User: A phenylalanine on one of the target's strands lies in the site this minibinder covers. The target is a DUF4433 domain-containing protein from Eubacteriales, or possibly one domain of it.

Target sequence: MTGIEDVKSQKILYHLTKFENLDSILKFGLLPRNVLLKQDKIFNDIADPNIISKRAGLANYVPFHFHPYSAFDMAVKSKHDGQTMIYICIKREYAKNNGFYVLPRHPLSDENIQLFNYDDGFNKIDWDTMKTKNRTDNYAKEVKMAECLTKTRIPANCFACIFVPSEEIKNEVEKKLKQNGIYPPFAVLVQKKWFNISGR

Starting binder: DDDDDDDDETYFKIVHAFLNGDARAIKKNFRKFRSFDPSQIRALLNLLKTLPPEDMTDEEKEKLKKKLERRLKRQ

Predicted structure:
């Protein structure tokens, strides 16, 4: 079980990334993939090559998901096994107030996509399907991979929290927050089960 | 061990109740909370600091803060 019964009513968004990217993220903020590729010697790209080809137009955006349990997240964690992953989170209200777009369904096939403003896109998400436990239906996978997206940089002082796999990583993250002058500290939260990849 | 999964689920529910600003869910799940390690308690104290007053009054926050601090002292 995900432990999140009603994804629609939740107040945060999730961005999965490598822990090794955190120093750059704290210094420069979260940046779209195309900006990161121009800085390619500093960042390690976590995107699945197949996902990138399906999302060629989305490379200009920073992506967030509405929950941390999508099949996409599991695939990324499995592909990057042996690498420490974290979730950087923002408030949905921040996304709404800053003009983020919503992709209500993320196609598994490489097809044209339409982005909506936050309110319209949020209401177009099939929340009933989002709640289902069906993990094998392609439509359900696509709905669960709905995204909230921005073309702009997100400064680290706007993060709501960071989820980490262990106490060791929590301590390292908290040290890095101090070093970067982030002083009402948002919470750093250990959720080991979110990073425990079955099949490994 | 056998009860650890229930405590982990309770902690997870409390964390999300804080992130959602849901004071009733915070209180409800805190009553089920029997065993949080010190790191978890410190994380909840940090979440409590950032909870806006429209979600939980300063009086309610102070009561919960004291409960968390007592647990931290006991371990």
């Amino acid at each position: 079980m995900t432990g999140i019964e009603d994804v629609k009513s939740q107040k945060i968004l999730y961005h999965l990334t490598k822990f090794e990217n955190l120093d750059s993220i704290l210094k420069f903020g979260l940046l779209p993939r195309n900006v990161l590729l121009k800085q390619d010697k500093i960042f390690n790209d976590i995107a699945d090559p197949n996902i990138i080809s399906k999302r060629a137009g989305l490379a200009n955006y920073v992506p967030f998901h509405f929950h941390p349990y999508s099949a996409f997240d599991m695939a990324v964690k499995s592909k990057h096994d042996g690498q420490t992953m974290i979730y950087i989170c923002i408030k949905r209200e921040y996304a709404k107030n800053n003009g983020f777009y919503v992709l209500p369904r993320h196609p598994l096939s490489d097809e044209n996509i339409q982005l909506f403003n936050y309110d319209d896109g949020f209401n177009k998400i099939d929340w009933d399907t989002m709640k289902t436990k069906n993990r094998t239906d392609n439509y359900a996978k696509e709905v669960k991979m709905a995204e909230c997206l921005t073309k702009t940089r997100i400064p680290a002082n706007c993060f709501a929290c960071i989820f980490v796999p262990s106490e060791e990583i929590k301590n390292e993250v908290e040290k890095k927050l101090k070093q970067n002058g982030i002083y009402p500290p948002f919470a750093v939260l250990v959720q080991k089960k979110w990073f425990n990849i079955s099949g490994r | 061990d056998d009860d650890d999964d229930d405590d982990d689920e309770t902690y997870f529910k409390i964390v999300h109740a804080f992130l959602n600003g849901d004071a009733r869910a915070i209180k409800k799940n805190f009553r089920k909370f029997r065993s949080f390690d010190p790191s978890q308690i410190r994380a909840l104290l940090n979440l409590l600091k950032t909870l806006p007053p429209e979600d939980m009054t300063d009086e309610e926050k102070e009561k919960l803060k004291k409960k968390l601090e007592r647990r931290l002292k006991r371990q």

How do the two fit together?

Reply: The structures and outcomes here all come from computation, and experiments might show something different. That phenylalanine is the target's F163. From the binder's first helix, V15 and L19 rest against it, F12 and H16 touch the target's I4 and W194, and N20 hydrogen-bonds to the target's Q10 and the backbone of K11. From the binder's third helix, S39 hydrogen-bonds to the target's E167 and K170, and L47 lies against A187.

User: What happens with the binder replacements F12M, N20T and A43R?

Reply: This design is predicted to bind far worse than the start. It has no reliable pose, so its contacts are unknown. It removes an aromatic ring, shortens a hydrogen-bonding side chain and puts a long, charged one where A43 grazes the target's A187 to L189. Any of these could be responsible.

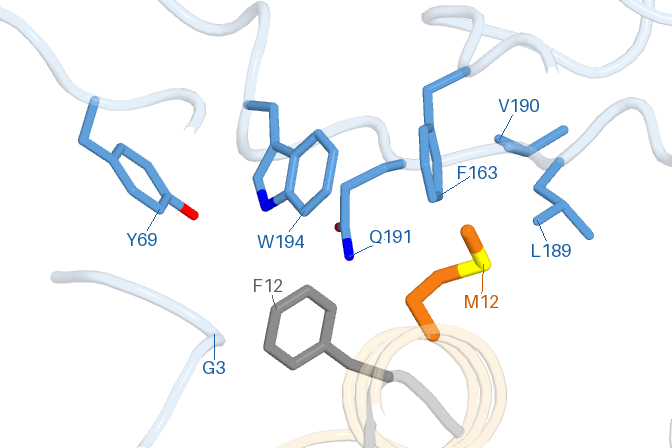
F12M near target G3, Q191 and W194, with the old side chain gray, the new one orange and target residues blue. Throughout, dashed lines are the polar contacts of just the one model drawn; the discussion ignores those that don't recur across predictions.

User: And D8E, L19A and N20T, all in the first helix?

Reply: A large predicted loss, with no dependable pose. Alanine probably cannot fill the space L19 occupies against the target's I12, C161 and F163, while D8 only brushes the target's K193. The effects of the three cannot be separated.

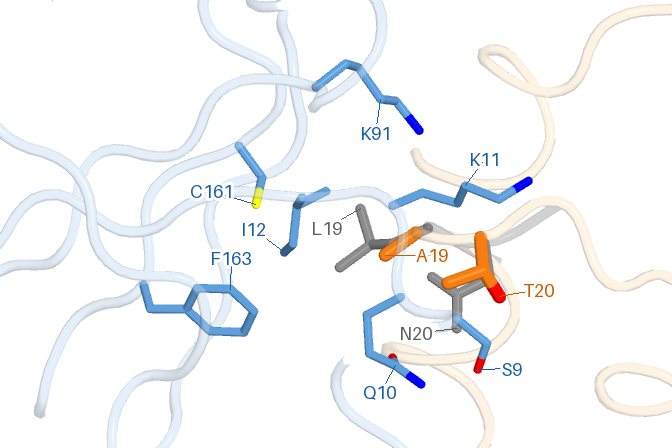
L19A and N20T, laid onto the earlier design's pose, with target Q10, K11, I12 and F163.

User: What about F36K, in a binder loop?

Reply: It is predicted to bind worse. Neither side chain keeps a steady contact with the target, so the contacts don't explain this. The phenylalanine may support the binder's own fold.

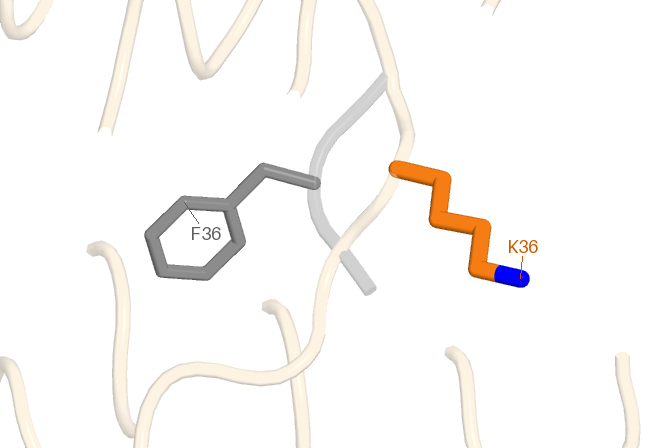
F36K, with the old binder laid onto the new pose and no target residue close enough to draw.

User: How do D8T, L19Y and N20T fare?

Reply: The design is predicted to bind far worse and cannot be placed with confidence. Tyrosine brings a bulky ring and a hydroxyl to leucine's nonpolar spot, which may be a poor fit, though the other replacements could also contribute.

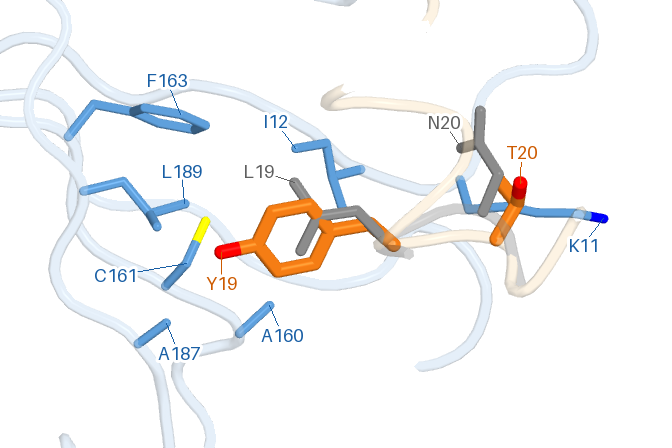
L19Y and N20T with target K11, I12, C161 and F163.

User: What does K49R do in the third helix?

Reply: It gives a predicted gain. K49 has no lasting contact, whereas R49 lies against the target's P184 and hydrogen-bonds to the backbone of P185. The charge is unchanged, so the benefit probably comes from arginine's reach and its flat, hydrogen-bonding tip. This becomes the best design so far, and R49 is carried forward.

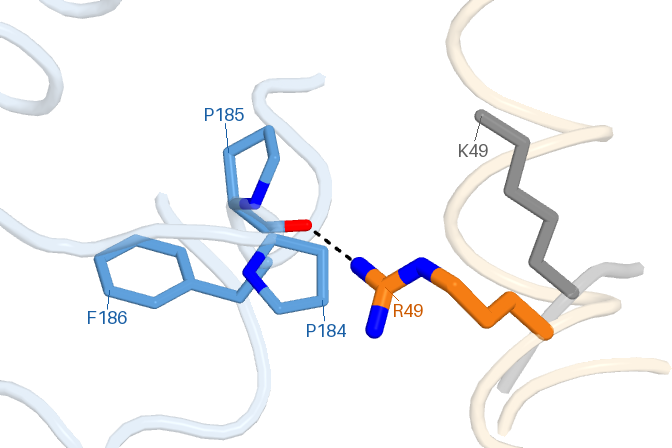
K49R beside target P184, P185 and F186.

User: And E9T, in the first helix?

Reply: Predicted binding is about the same. E9 skims the target's T2, and T9 skims K193. The salt bridge from the binder's D5 to K193 disappears, which suggests it matters little. The replacement is not kept.

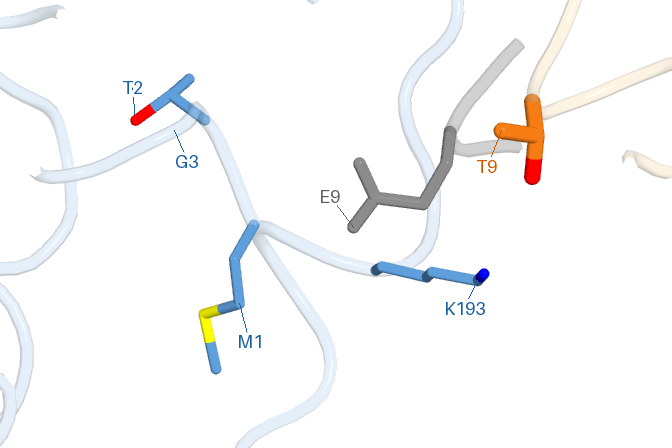
E9T with target M1, T2, G3 and K193.

User: What about L19M?

Reply: That is predicted to bind worse than the best design so far. Methionine still meets the target's I12 and F163 but misses C161. The binder's F12 picks up F163, while its N20 loses hydrogen bonds to Q10 and the K11 backbone. Leucine's branched shape may seat this helix better than a flexible chain does.

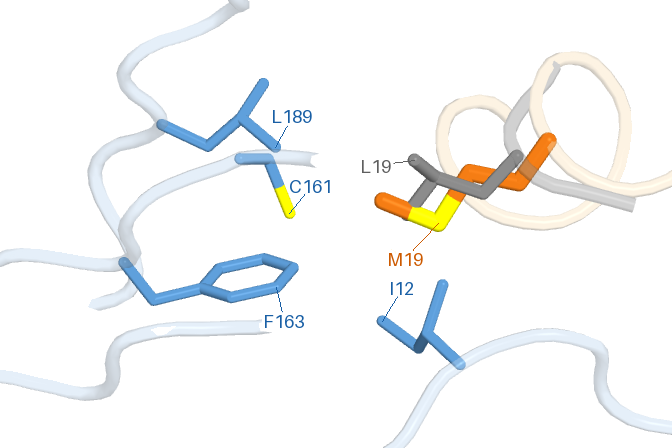
L19M with target I12, C161, F163 and L189.

User: What comes of D3I, N20E and R49Y?

Reply: The result is a large predicted loss, and no trustworthy pose emerges. Glutamate lacks the hydrogen-bond donor of N20's amide, and tyrosine is unlikely to reproduce R49's hold on the target's proline loop. D3 has no steady contact to lose. The cause remains open.

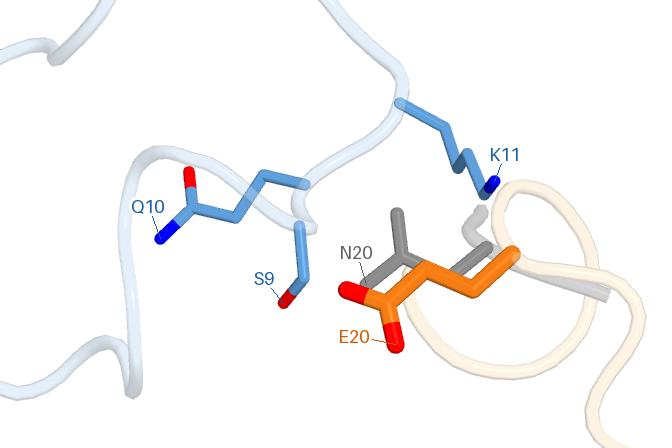
N20E near target S9, Q10 and K11.

User: And F30A and R31E in the second helix, with N46R in the third?

Reply: Together they are predicted to bind better. N46 touches only the target's A187, but R46 forms a salt bridge with E174, lies along P185, F186 and A187, and hydrogen-bonds to the F186 backbone. The binder's D5 lets go of K193, and its S39 of E167. Positions 30 and 31 make no steady contact before or after, so R46 is a plausible source of the gain, though it is not tested alone. All three are carried forward.

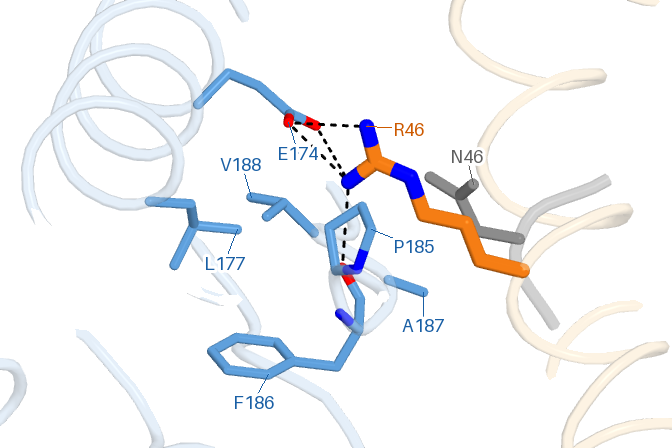
N46R with target E174, P185, F186 and A187.

User: How about H16N, L47Q and D55E?

Reply: This design is predicted to bind far worse than the best design so far. N16 trades histidine's packing on the target's I4 and W194 for a hydrogen bond to Q10. Q47 still touches A187 and bonds to the A160 backbone, and E55 preserves a salt bridge with K11. The binder's D5 and S39 regain their earlier partners, but R46 loses its backbone bond and R49 leaves P184. New polar contacts apparently fail to make up for what is lost.

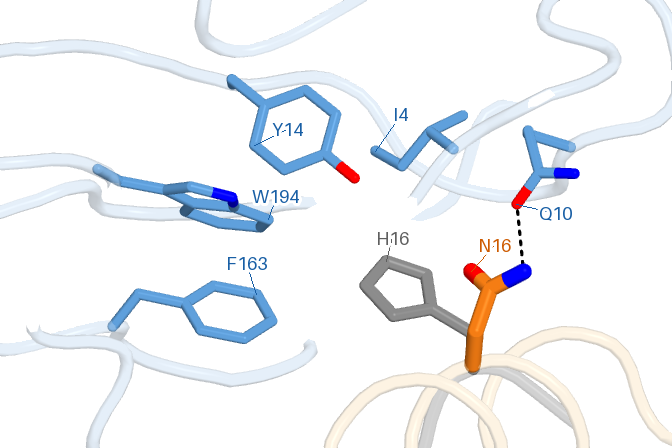
H16N with target I4, Q10 and W194.

User: What does Y11F do in the first helix?

Reply: There is no real predicted change. Without the hydroxyl, the ring goes from grazing the target's L189 to resting on it, but that brings no clear benefit. Y11 stays.

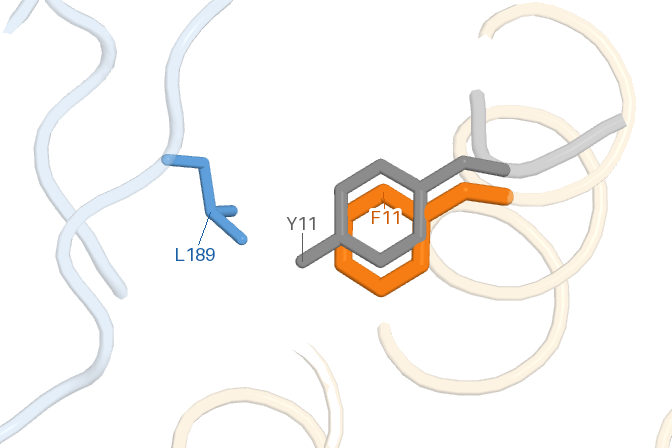
Y11F beside target L189.

User: And N20T by itself?

Reply: It brings a large predicted loss. Threonine leans on the target's K11 but makes none of asparagine's hydrogen bonds to Q10 and K11. The binder's H16 moves from I4 to Q10, L19 comes off F163, and R46 no longer packs against F186, although D5 and S39 recover their bonds to K193 and E167. In this setting, the amide seems to help hold the binder in place.

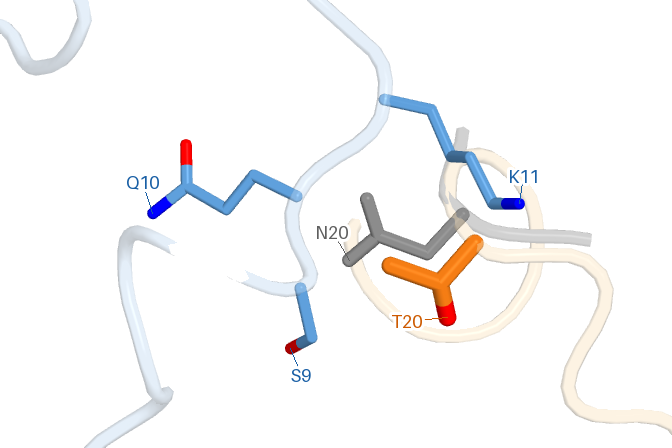
N20T with target S9, Q10 and K11.

User: What about L19W?

Reply: The design is predicted to bind far worse, and it finds no convincing pose. Tryptophan is probably too large for the space by the target's I12 and F163. Given the methionine result too, shape appears to matter here as well as hydrophobicity.

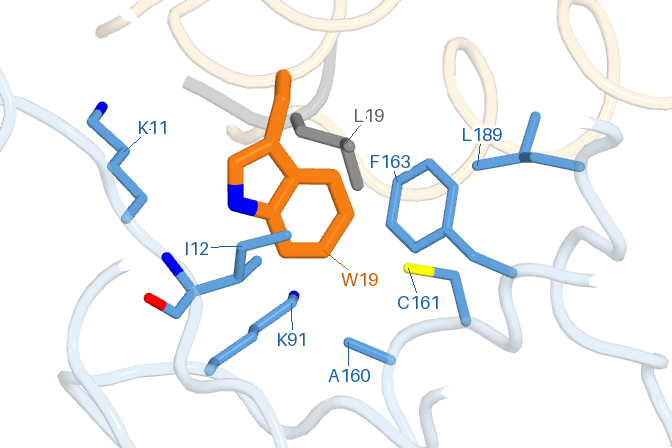
L19W with target I12, C161, F163 and L189.

User: How do F12S and L47K do?

Reply: They give a predicted loss, and the binder shifts. S12 leaves the target's Q191 to touch L189 and bond to the V190 backbone, while K47 loses leucine's contact with A187. The binder's acidic N-terminus finds K192 and K193, but L19 parts from F163, S39 loses a bond to K170, and R46 separates from E174. Removing two nonpolar side chains may let the binder slide, though neither is tested alone.

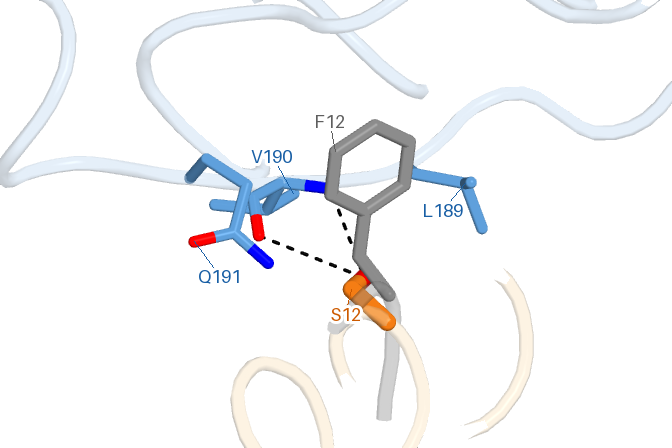
F12S, with the old binder laid onto the new pose, near target L189, V190 and Q191.

User: And N20T with T50I, in the third helix?

Reply: This pair is predicted to bind better than the best design so far. T50 hardly reaches the target's K91, whereas I50 packs against K91, A160 and F186 and bonds to K91 through its backbone. T20 rests on Q10 without asparagine's hydrogen bonds. The binder's H16 leaves I4 and bonds to D6, L19 gains a backbone bond with K11, and L51 meets I12.

Since N20T alone is a large predicted loss on the same parent, T50I accounts for the turnaround, probably by filling a nonpolar patch. Whether T20 helps alongside it is unknown. Both are carried forward.

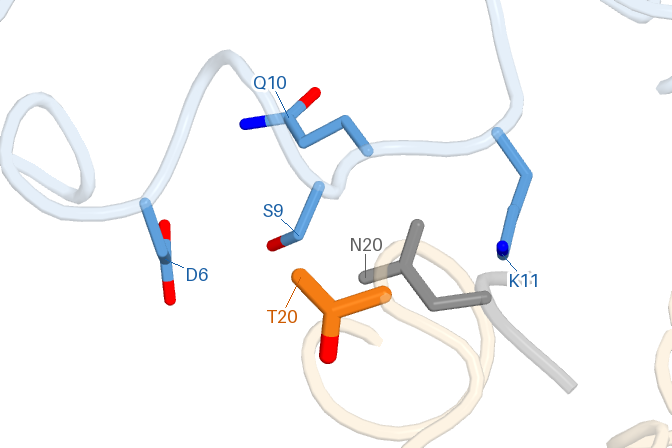
N20T with target D6, S9, Q10 and K11.

User: What about F18L and R49P?

Reply: A large predicted loss follows, with no reliable pose. Proline gives up R49's contacts with the target's P184 and P185 and tends to disrupt helices. F18, in the first helix, only brushes the target's K11 but could support the fold, so either replacement may contribute.

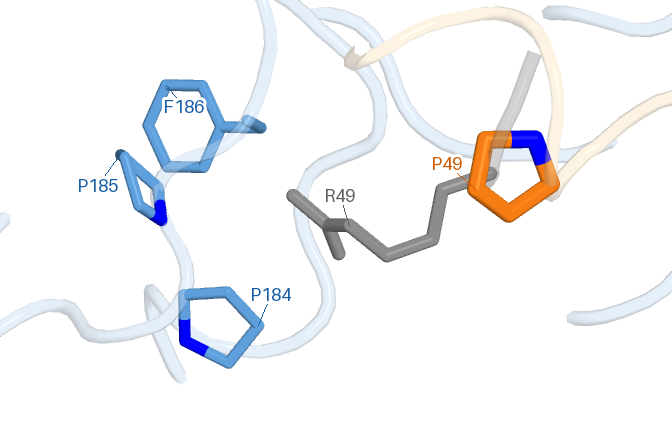
R49P, laid onto the earlier design's pose, with target P184, P185 and F186.

User: And D2Y with L51Y, both in loops?

Reply: They are predicted to bind far worse. Position 2 has no steady contact either way. Y51 keeps leucine's contacts with the target's I12 and K91 and adds K11, but the binder's H16 loses its bond to D6, L19 leaves F163, and S39 loses a bond to K170. The larger ring may push the binder out of position, though it is not tested alone.

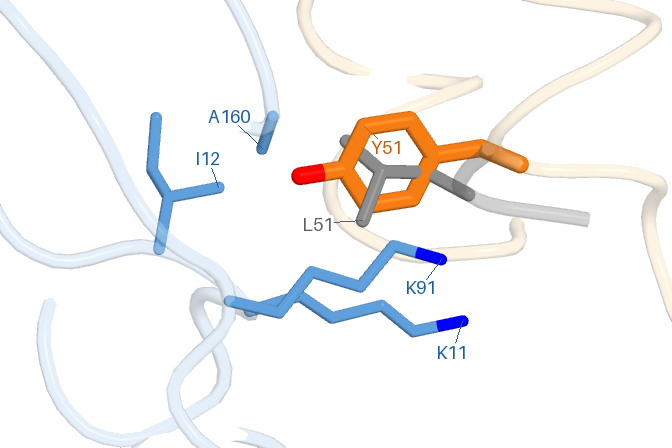
L51Y with target K11, I12, K91 and A160.

User: Which design is best overall?

Reply: The one carrying N20T, F30A, R31E, N46R, K49R and T50I. It is predicted to bind far better than the start, with a confidently modelled interface.

Final binder: DDDDDDDDETYFKIVHAFLTGDARAIKKNAEKFRSFDPSQIRALLRLLRILPPEDMTDEEKEKLKKKLERRLKRQ

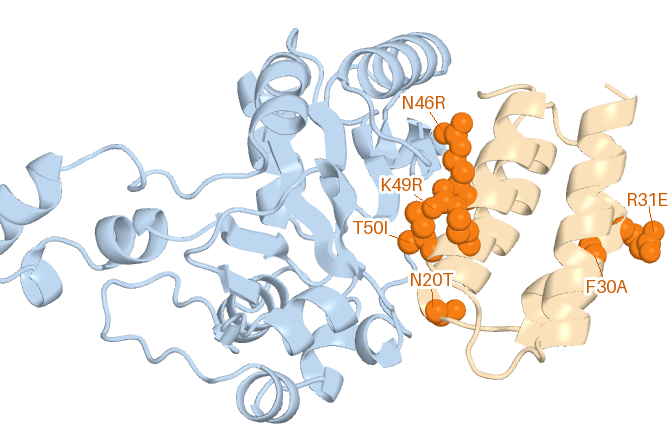
The whole final complex, with the target pale blue, the binder pale orange and side chains that differ from the start as orange spheres.

User: What does this target want from a binder?

Reply: The predictions favor a closely fitted nonpolar center. The binder's V15 and L19 cover the target's F163, L47 meets A187 and L189, I50 sits against K91, A160 and F186, and L51 touches I12. Around that center, they favor arginines at binder positions 46 and 49, reaching the target's E174 and the backbone of its P185 and F186. The binder's F12 rests on Q191, and H16 and S39 add hydrogen bonds to D6 and K170. Position 20 favors asparagine over threonine unless I50 is present.

The predictions argue against methionine or tryptophan at binder position 19, and against lysine at 36 despite its lack of contacts. Less certainly, because these come in combinations, they disfavor alanine or tyrosine at 19, polar side chains at 12 and 47, asparagine at 16, tyrosine or proline at 49, and tyrosine at 51.